User: What surface does this nanobody cover on its target, large ribosomal subunit protein uL29 from Candidatus Terrybacteria?

Target: MNTGLIMDIGDIRGKGDKELLSDLHDQREALRSARFELAAGRKKNIRAIREIRQTIAKMLTVLAERHRSA

Starting nanobody: QVQLVESGGGLVQAGGSLRLSCAASGFSSDVWRMEWYRQAPGKEREGVASIQKYGHGTRYADSVKGRFTISRDNAKNTVYLQMNSLKPEDTAVYYCNVLDYGDDGDEENYWGQGTQVTVSA

Structure prediction before any mutation:
């Protein structure tokens, strides 16, 4: 199941704040692991790294919108 | 002020052991992951070992598996690298790394000054 790699902004907007913050933490940890593997000389899916970064950016956008609306 | 201070490097003969330490201080958030990297002259910096808080998720470069062990002491916010069965190929400057995130989600990458490890034949 590839739930953390392919997530559009509509799915993200459907999440509550607690769930979104938890998912953001998981995505950041996934990104760090993928970057370490690349730096350790293992050929990792660079597309997955890009997709994780995009998902993080979308999550941060939604969080910023909610902060302004509060 | 954020600081990462490595120590424990030195000159050692092949087959010997060294233990590196990296003390982290000044971080505003929980230091969830700490990593060791190394850079030999004329080569790109490479990942050596990684550890999450509470010891889960340890990762090693294939070239050091079985010889190096990463560990951490969360009370001291310190990560260790036990290096056994050292080889001349392990000669490098070893760097400690912590990645943190600012309030806006920007990645903040912190590196120590490095500690030299030299393994003679």

Advisor: It covers a mostly helical face, running from a charged stretch at target Arg28, Glu29 and Arg32, across nonpolar Phe36 and Ala39, to Arg42 in a loop. All structures and outcomes here are computed predictions, untested by experiment. Numbering is sequential along each chain and follows no antibody scheme.

User: The starting nanobody is our working design for the first round. If it carried E46K in the framework and Y101Q, D104P and G105A in CDR3, would binding get stronger?

Advisor: No, it is predicted to weaken. Binder Tyr101 originally rests against target Arg28, while the other edited residues only graze the target. The variant cannot be placed reliably, so losing that ring is just one possible cause.

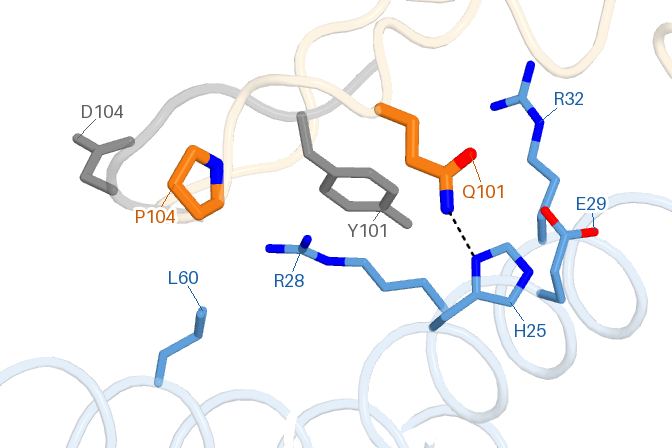
Y101Q and D104P near target Arg28 and Leu60, with old side chains gray, new ones orange and target residues blue. The close-ups each come from a single predicted structure, whose polar contacts are dashed; only those that persist from model to model count as bonds in the text.

User: Is S28T in CDR1, with Y54F in CDR2 and L99A and E107R in CDR3, better, worse or the same?

Advisor: Worse, by prediction, with no dependable structure. Before the edits, binder Leu99 lies against target Arg32, with a backbone hydrogen bond, and binder Glu107 forms a salt bridge with target Arg35. Reversing that charge could cause repulsion, though no edit is isolated.

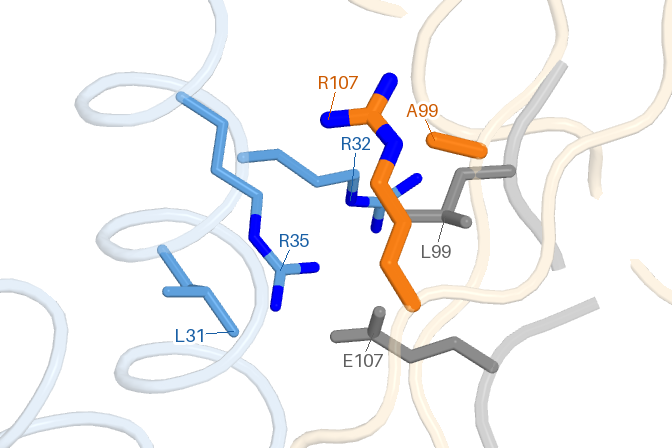
E107R and L99A overlaid on the earlier pose, beside target Arg32 and Arg35.

User: Imagine only G47H in the framework and G105H in CDR3. How would affinity compare?

Advisor: Predicted affinity is far lower. Binder Gly47 hydrogen bonds to target Ala39, backbone to backbone, and binder Gly105 skims target Arg28 and Leu60. Histidines may crowd these close approaches, but their placement is uncertain.

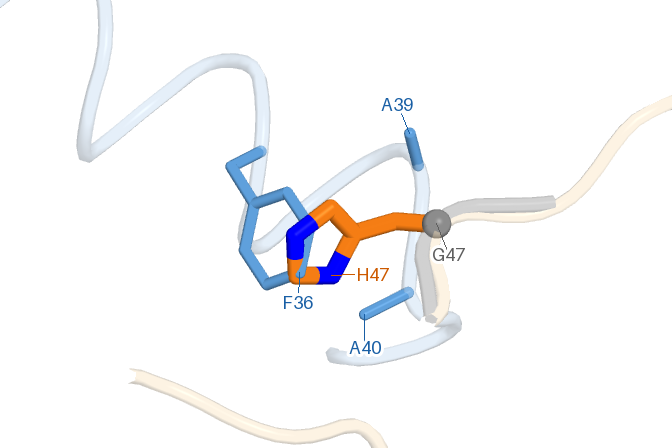
G47H overlaid on the earlier pose, near target Phe36, Ala39 and Ala40.

User: Is framework A49S with CDR3 edits L99Y, Y101R and E107P predicted to be the better binder?

Advisor: No, it is predicted worse, without a clear binding arrangement. The CDR3 edits replace partners of target Arg32, Arg28 and Arg35. Adding a positive charge and removing a negative one plausibly suits those arginines poorly.

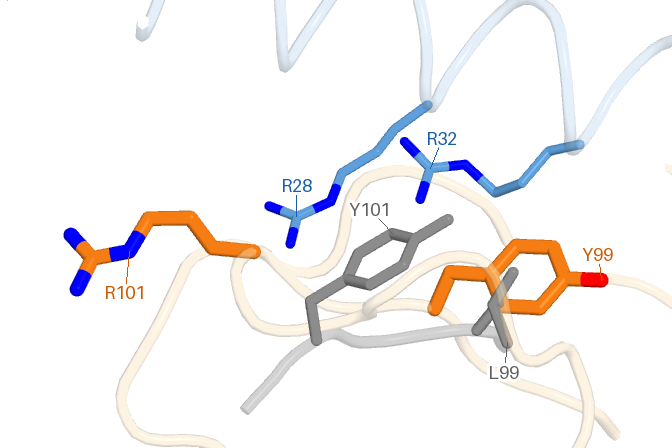
L99Y and Y101R with target Arg28 and Arg32.

User: Is G47L alone an upgrade or a downgrade?

Advisor: A large predicted downgrade. The modelled binder no longer settles in place. Glycine has no side chain, which probably lets its backbone come close enough to bond with target Ala39.

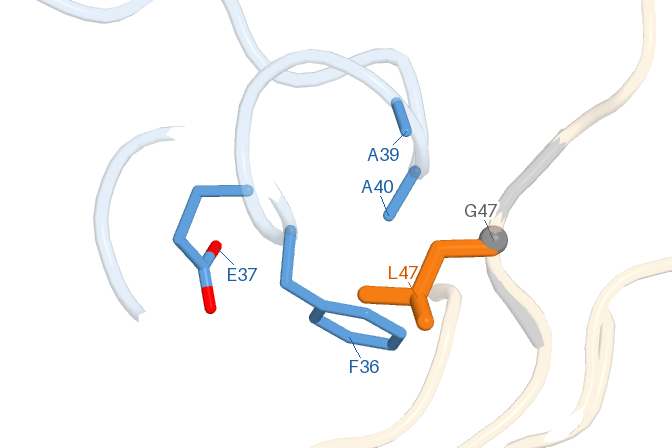
G47L overlaid on the earlier pose, beside target Phe36 and Ala39.

User: Suppose G47P were present instead. Would this be a poorer binder?

Advisor: Yes, predicted poorer, with uncertain placement. Proline adds bulk, constrains the backbone and lacks an amide hydrogen, any of which might disturb the bond to target Ala39.

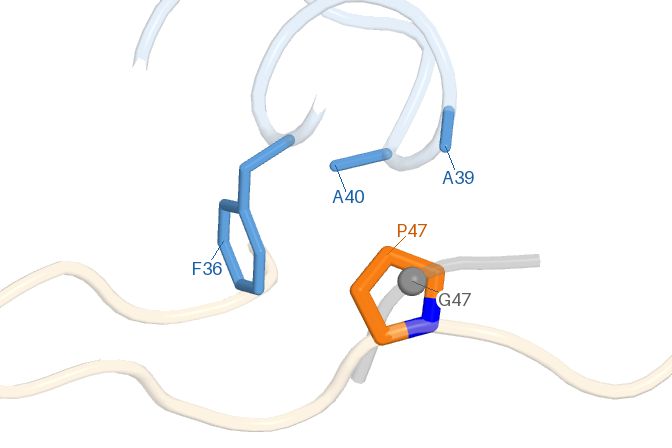
G47P with target Phe36, Ala39 and Ala40.

User: If the binder carried framework edits G47E and A49G, plus L99I and G105L in CDR3, would binding strengthen?

Advisor: No, it is expected to weaken. The original residues reach target Ala39 and Arg32 and brush Phe36, Arg28 and Leu60; their replacements cannot be located reliably. Losing binder Gly47 is a reasonable suspect, given the single edits there.

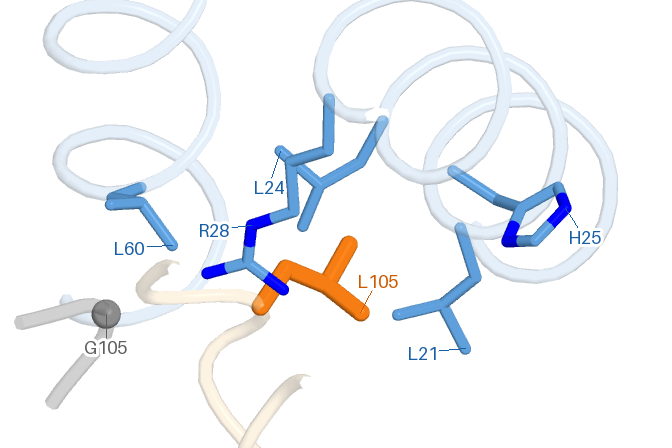
G105L overlaid on the earlier pose, near target Leu24, Arg28 and Leu60.

User: Is D104Y in CDR3 better, worse or the same as the working design?

Advisor: About the same in the prediction, so it is not kept. Binder Asp104 grazes target Leu60, whereas tyrosine lies against target Leu63. A ring suits leucine, but this added contact brings no evident gain.

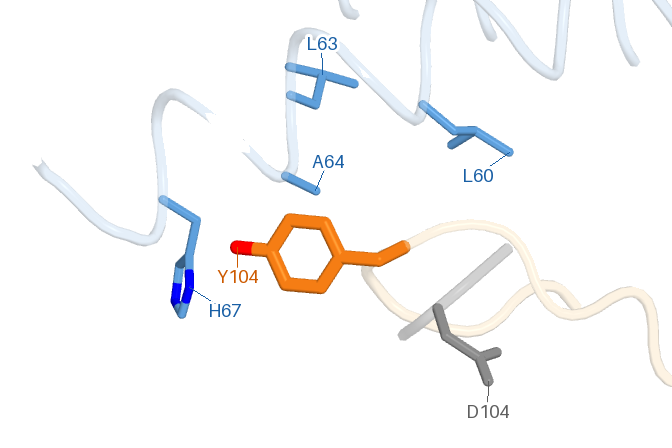
D104Y with target Leu60 and Leu63.

User: Imagine E46K as the only edit this round. How would affinity compare?

Advisor: Predicted affinity is higher, and E46K joins the working design. Glutamate and lysine alike only brush target Ala39 from this framework position, while binder Gly105 gains a backbone hydrogen bond to target Arg28. The local contacts do not explain the gain. The first round's loss evidently involves its other edits.

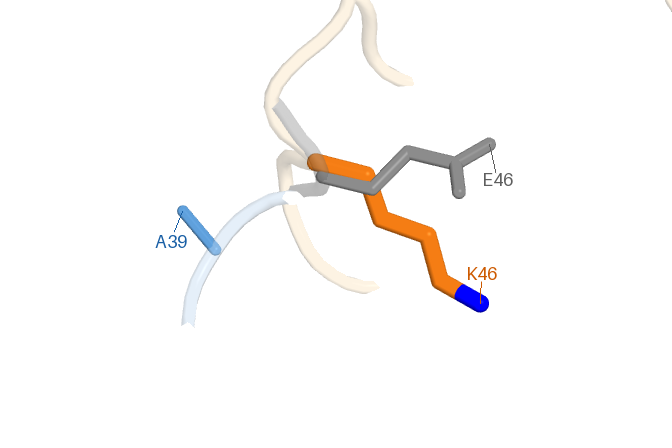
E46K beside target Ala39.

User: Is N97F with L99A, both in CDR3, predicted to be the better binder?

Advisor: Yes, predicted better, and both are kept. Binder Asn97 has no stable contact, but Phe97 lies against target Arg32 as the smaller Ala99 withdraws from it. Aromatic rings suit arginine's flat charged group, and alanine may make room, though the two effects are not separated.

Elsewhere, binder Glu107 gains a salt bridge to target Arg32, and binder Arg33 and Tyr101 bond to the target backbone at Glu29 and Arg28. Binder Arg33 no longer sits near the like charge of target Arg32, but binder Gly105 loses its hydrogen bond.

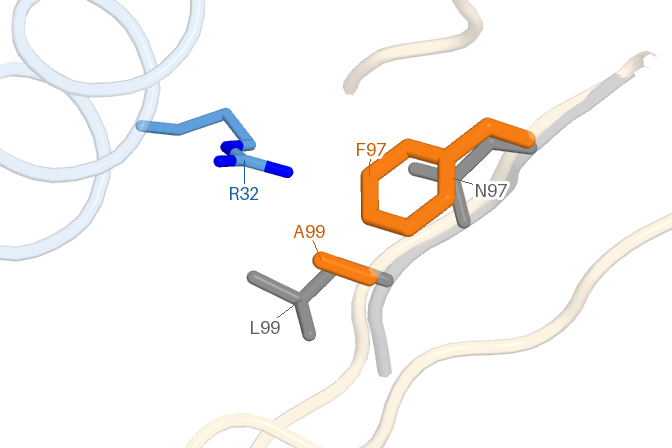
L99A and N97F around target Arg32.

User: Is G105R in CDR3 an upgrade or a downgrade?

Advisor: A large downgrade in predicted binding, leaving no trustworthy arrangement. Binder Gly105 lightly touches target Arg28, Ile56 and Leu60. A long, positive side chain probably fits badly between another arginine and nonpolar residues.

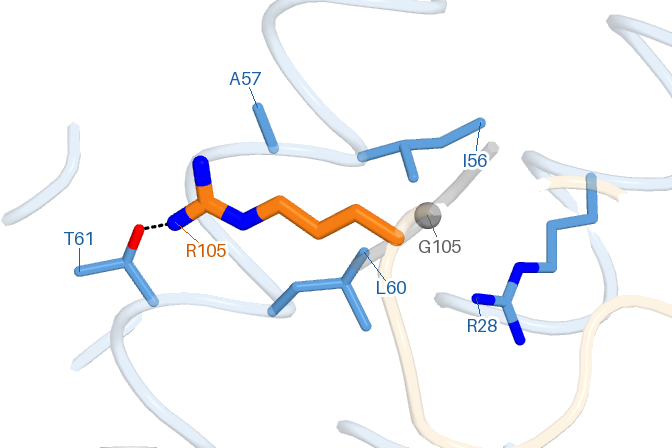
G105R among target Arg28, Ile56 and Leu60.

User: Suppose CDR3 carried F97L and D104G. Would the binder be poorer?

Advisor: Yes, far poorer by prediction. Binder Leu97 fails to keep the ring's contact with target Arg32, and binder Arg33 loses its bond to the backbone of target Glu29. Binder position 104 stays marginal, so the lost ring is the likelier cause, although glycine could also loosen the loop.

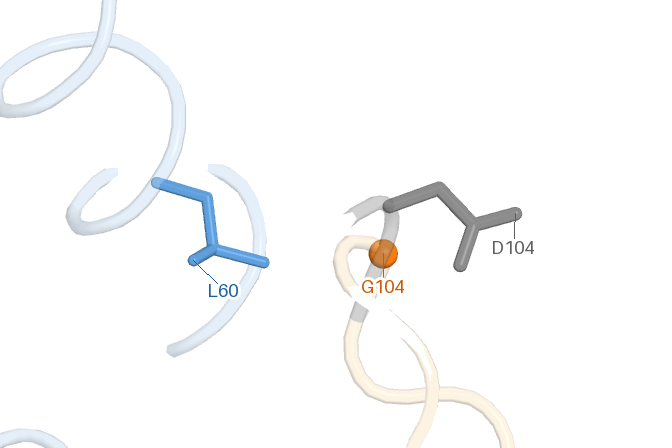
D104G near target Leu60.

User: Is S50W in CDR2, with G102K, D103T and E107D in CDR3, better, worse or the same?

Advisor: Better, as predicted binding goes, and all four enter the working design. Binder Trp50 offers target Phe36 a broader surface than serine does, and binder Tyr37 now meets that ring too. Binder positions 102 and 103 go from glancing contacts to a backbone hydrogen bond with target Arg28 and packing against target Leu21, respectively.

There are costs: the shorter binder Asp107 gives up salt bridges to target Arg32 and Arg35, and binder Glu35 stops packing against target Arg32 and Phe36. The new contacts may outweigh these, but no single edit can be credited.

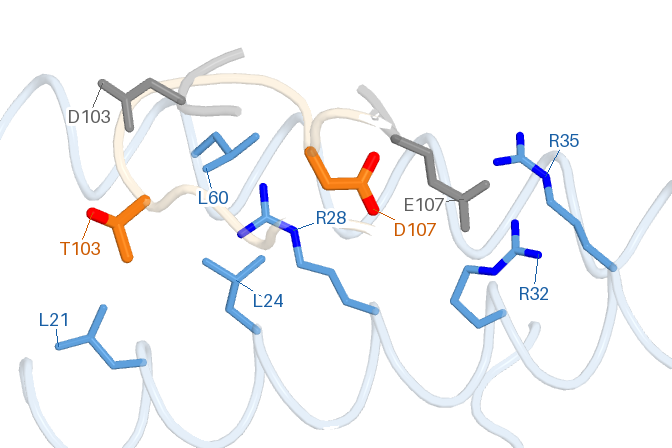
E107D and D103T with target Leu21, Arg28, Arg32 and Arg35.

User: If CDR3 carried A99L, D104Q, G105Y and D106A, would binding get stronger?

Advisor: No, modelled binding weakens. Binder Leu99 regains contact with target Arg32, and the backbone bond to target Arg28 passes from binder position 105 to Gln104. However, binder Ala106 has no stable contact and binder Thr103 no longer rests on target Leu21, suggesting a less favorable loop fit.

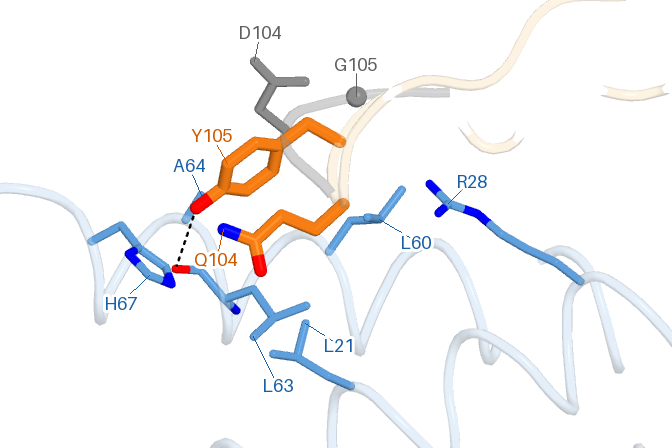
G105Y and D104Q near target Leu21, Arg28 and Leu60.

User: Is F97K in CDR3 better, worse or the same as the working design?

Advisor: Far worse in the prediction, with no settled placement. The edit swaps the ring lying against target Arg32 for a positive charge, probably trading packing for repulsion.

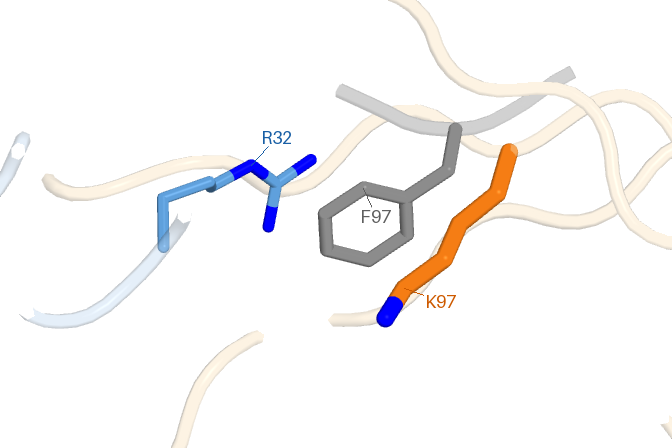
F97K beside target Arg32.

User: Imagine framework G47I with F97N, Y101F and G105Y in CDR3. How would affinity compare?

Advisor: Computed affinity is far lower, and the new contacts are unclear. Both replaced glycines make backbone bonds, to target Ala39 and Arg28. The edits also remove the binder's Phe97 ring and its Tyr101 hydroxyl, the likely hydrogen bond donor to target Glu29. Any of these could matter.

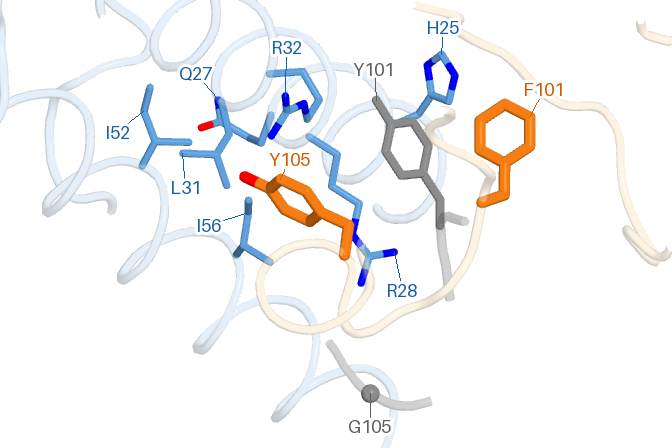
Y101F and G105Y overlaid on the earlier pose, near target His25, Arg28 and Arg32.

User: Is Q52E and Y54F in CDR2, plus F97N and T103D in CDR3, predicted to give the better binder?

Advisor: No, predicted worse. Binder Gln52 hydrogen bonds to target Glu29, whereas Glu52 puts like charges together. Binder Asn97 trades packing for a hydrogen bond to target Arg32, as binder Tyr37 loses its own. Binder Asp103 only grazes target Leu21, and binder position 54 stays out of steady contact. Repulsion and lost packing may both contribute.

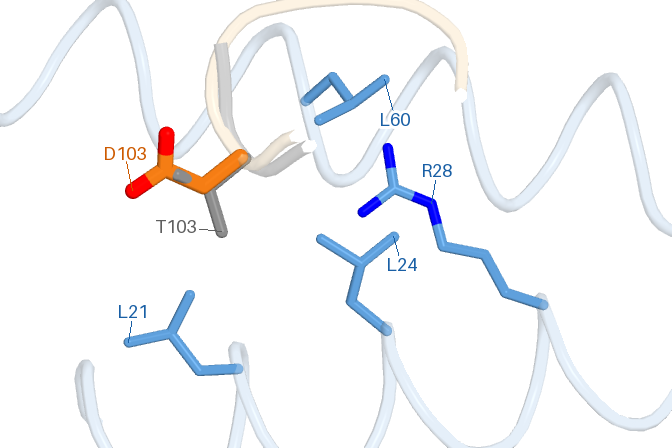
T103D with target Leu21, Leu24, Arg28 and Leu60.

User: Is W50S in CDR2, with A99L, Y101F and T103D in CDR3, an upgrade or a downgrade?

Advisor: A large predicted downgrade, without a reliable structure. It removes the tryptophan from target Phe36, the tyrosine hydroxyl near target Glu29 and the threonine against target Leu21. Binder Leu99 might also crowd neighboring Phe97, but the causes cannot be separated.

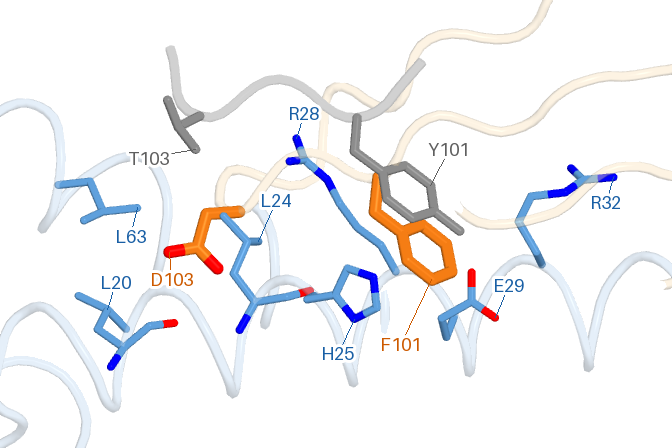
Y101F and T103D overlaid on the earlier pose, near target His25, Arg28 and Glu29.

User: Suppose W50F in CDR2 and F97Y, D106Y and D107V in CDR3 were present. Would the binder be poorer?

Advisor: Yes, predicted far poorer, with no convincing placement. The partners of target Phe36 and Arg32 stay aromatic but change size or polarity, and the aspartates skimming target Arg28 disappear. Ring shape or loop charge may matter; the contacts do not say which.

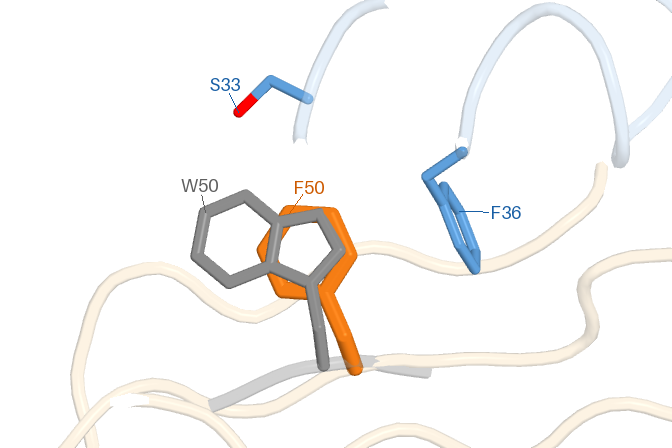
W50F beside target Ser33 and Phe36.

User: Which design comes out best overall?

Advisor: The working design carrying E46K, S50W, N97F, L99A, G102K, D103T and E107D. It is predicted to bind far better than the start, with moderate confidence in its interface.

Final nanobody: QVQLVESGGGLVQAGGSLRLSCAASGFSSDVWRMEWYRQAPGKERKGVAWIQKYGHGTRYADSVKGRFTISRDNAKNTVYLQMNSLKPEDTAVYYCFVADYKTDGDDENYWGQGTQVTVSA

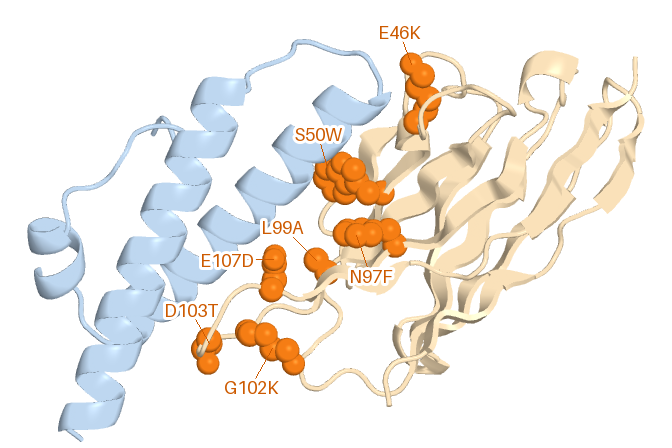
The final complex, with the target pale blue, the binder pale orange and side chains that differ from the start as orange spheres.

User: What does this target want from a binder?

Advisor: The predictions favor aromatic packing along the helix: binder Phe97 against target Arg32, binder Trp50 and Tyr37 against target Phe36, and binder Tyr101 across target His25 to Arg32. They also favor designs with small Ala99 and with Thr103 against target Leu21, though these, like Trp50, are only assessed in combinations. Binder Lys46 helps for unclear reasons.

In the favored model, target Glu29 has polar partners in binder Arg33, Gln52 and Tyr101, while target Glu37 and Arg42 pair with oppositely charged binder Arg59 and Asp62. Backbone hydrogen bonds link binder Gly47 to target Ala39, and binder Lys102 and Gly105 to target Arg28.

On the binder, the predictions argue against replacing Gly47, giving up the Phe97 ring, or putting positive charge at 97 or 105, beside the target's arginines.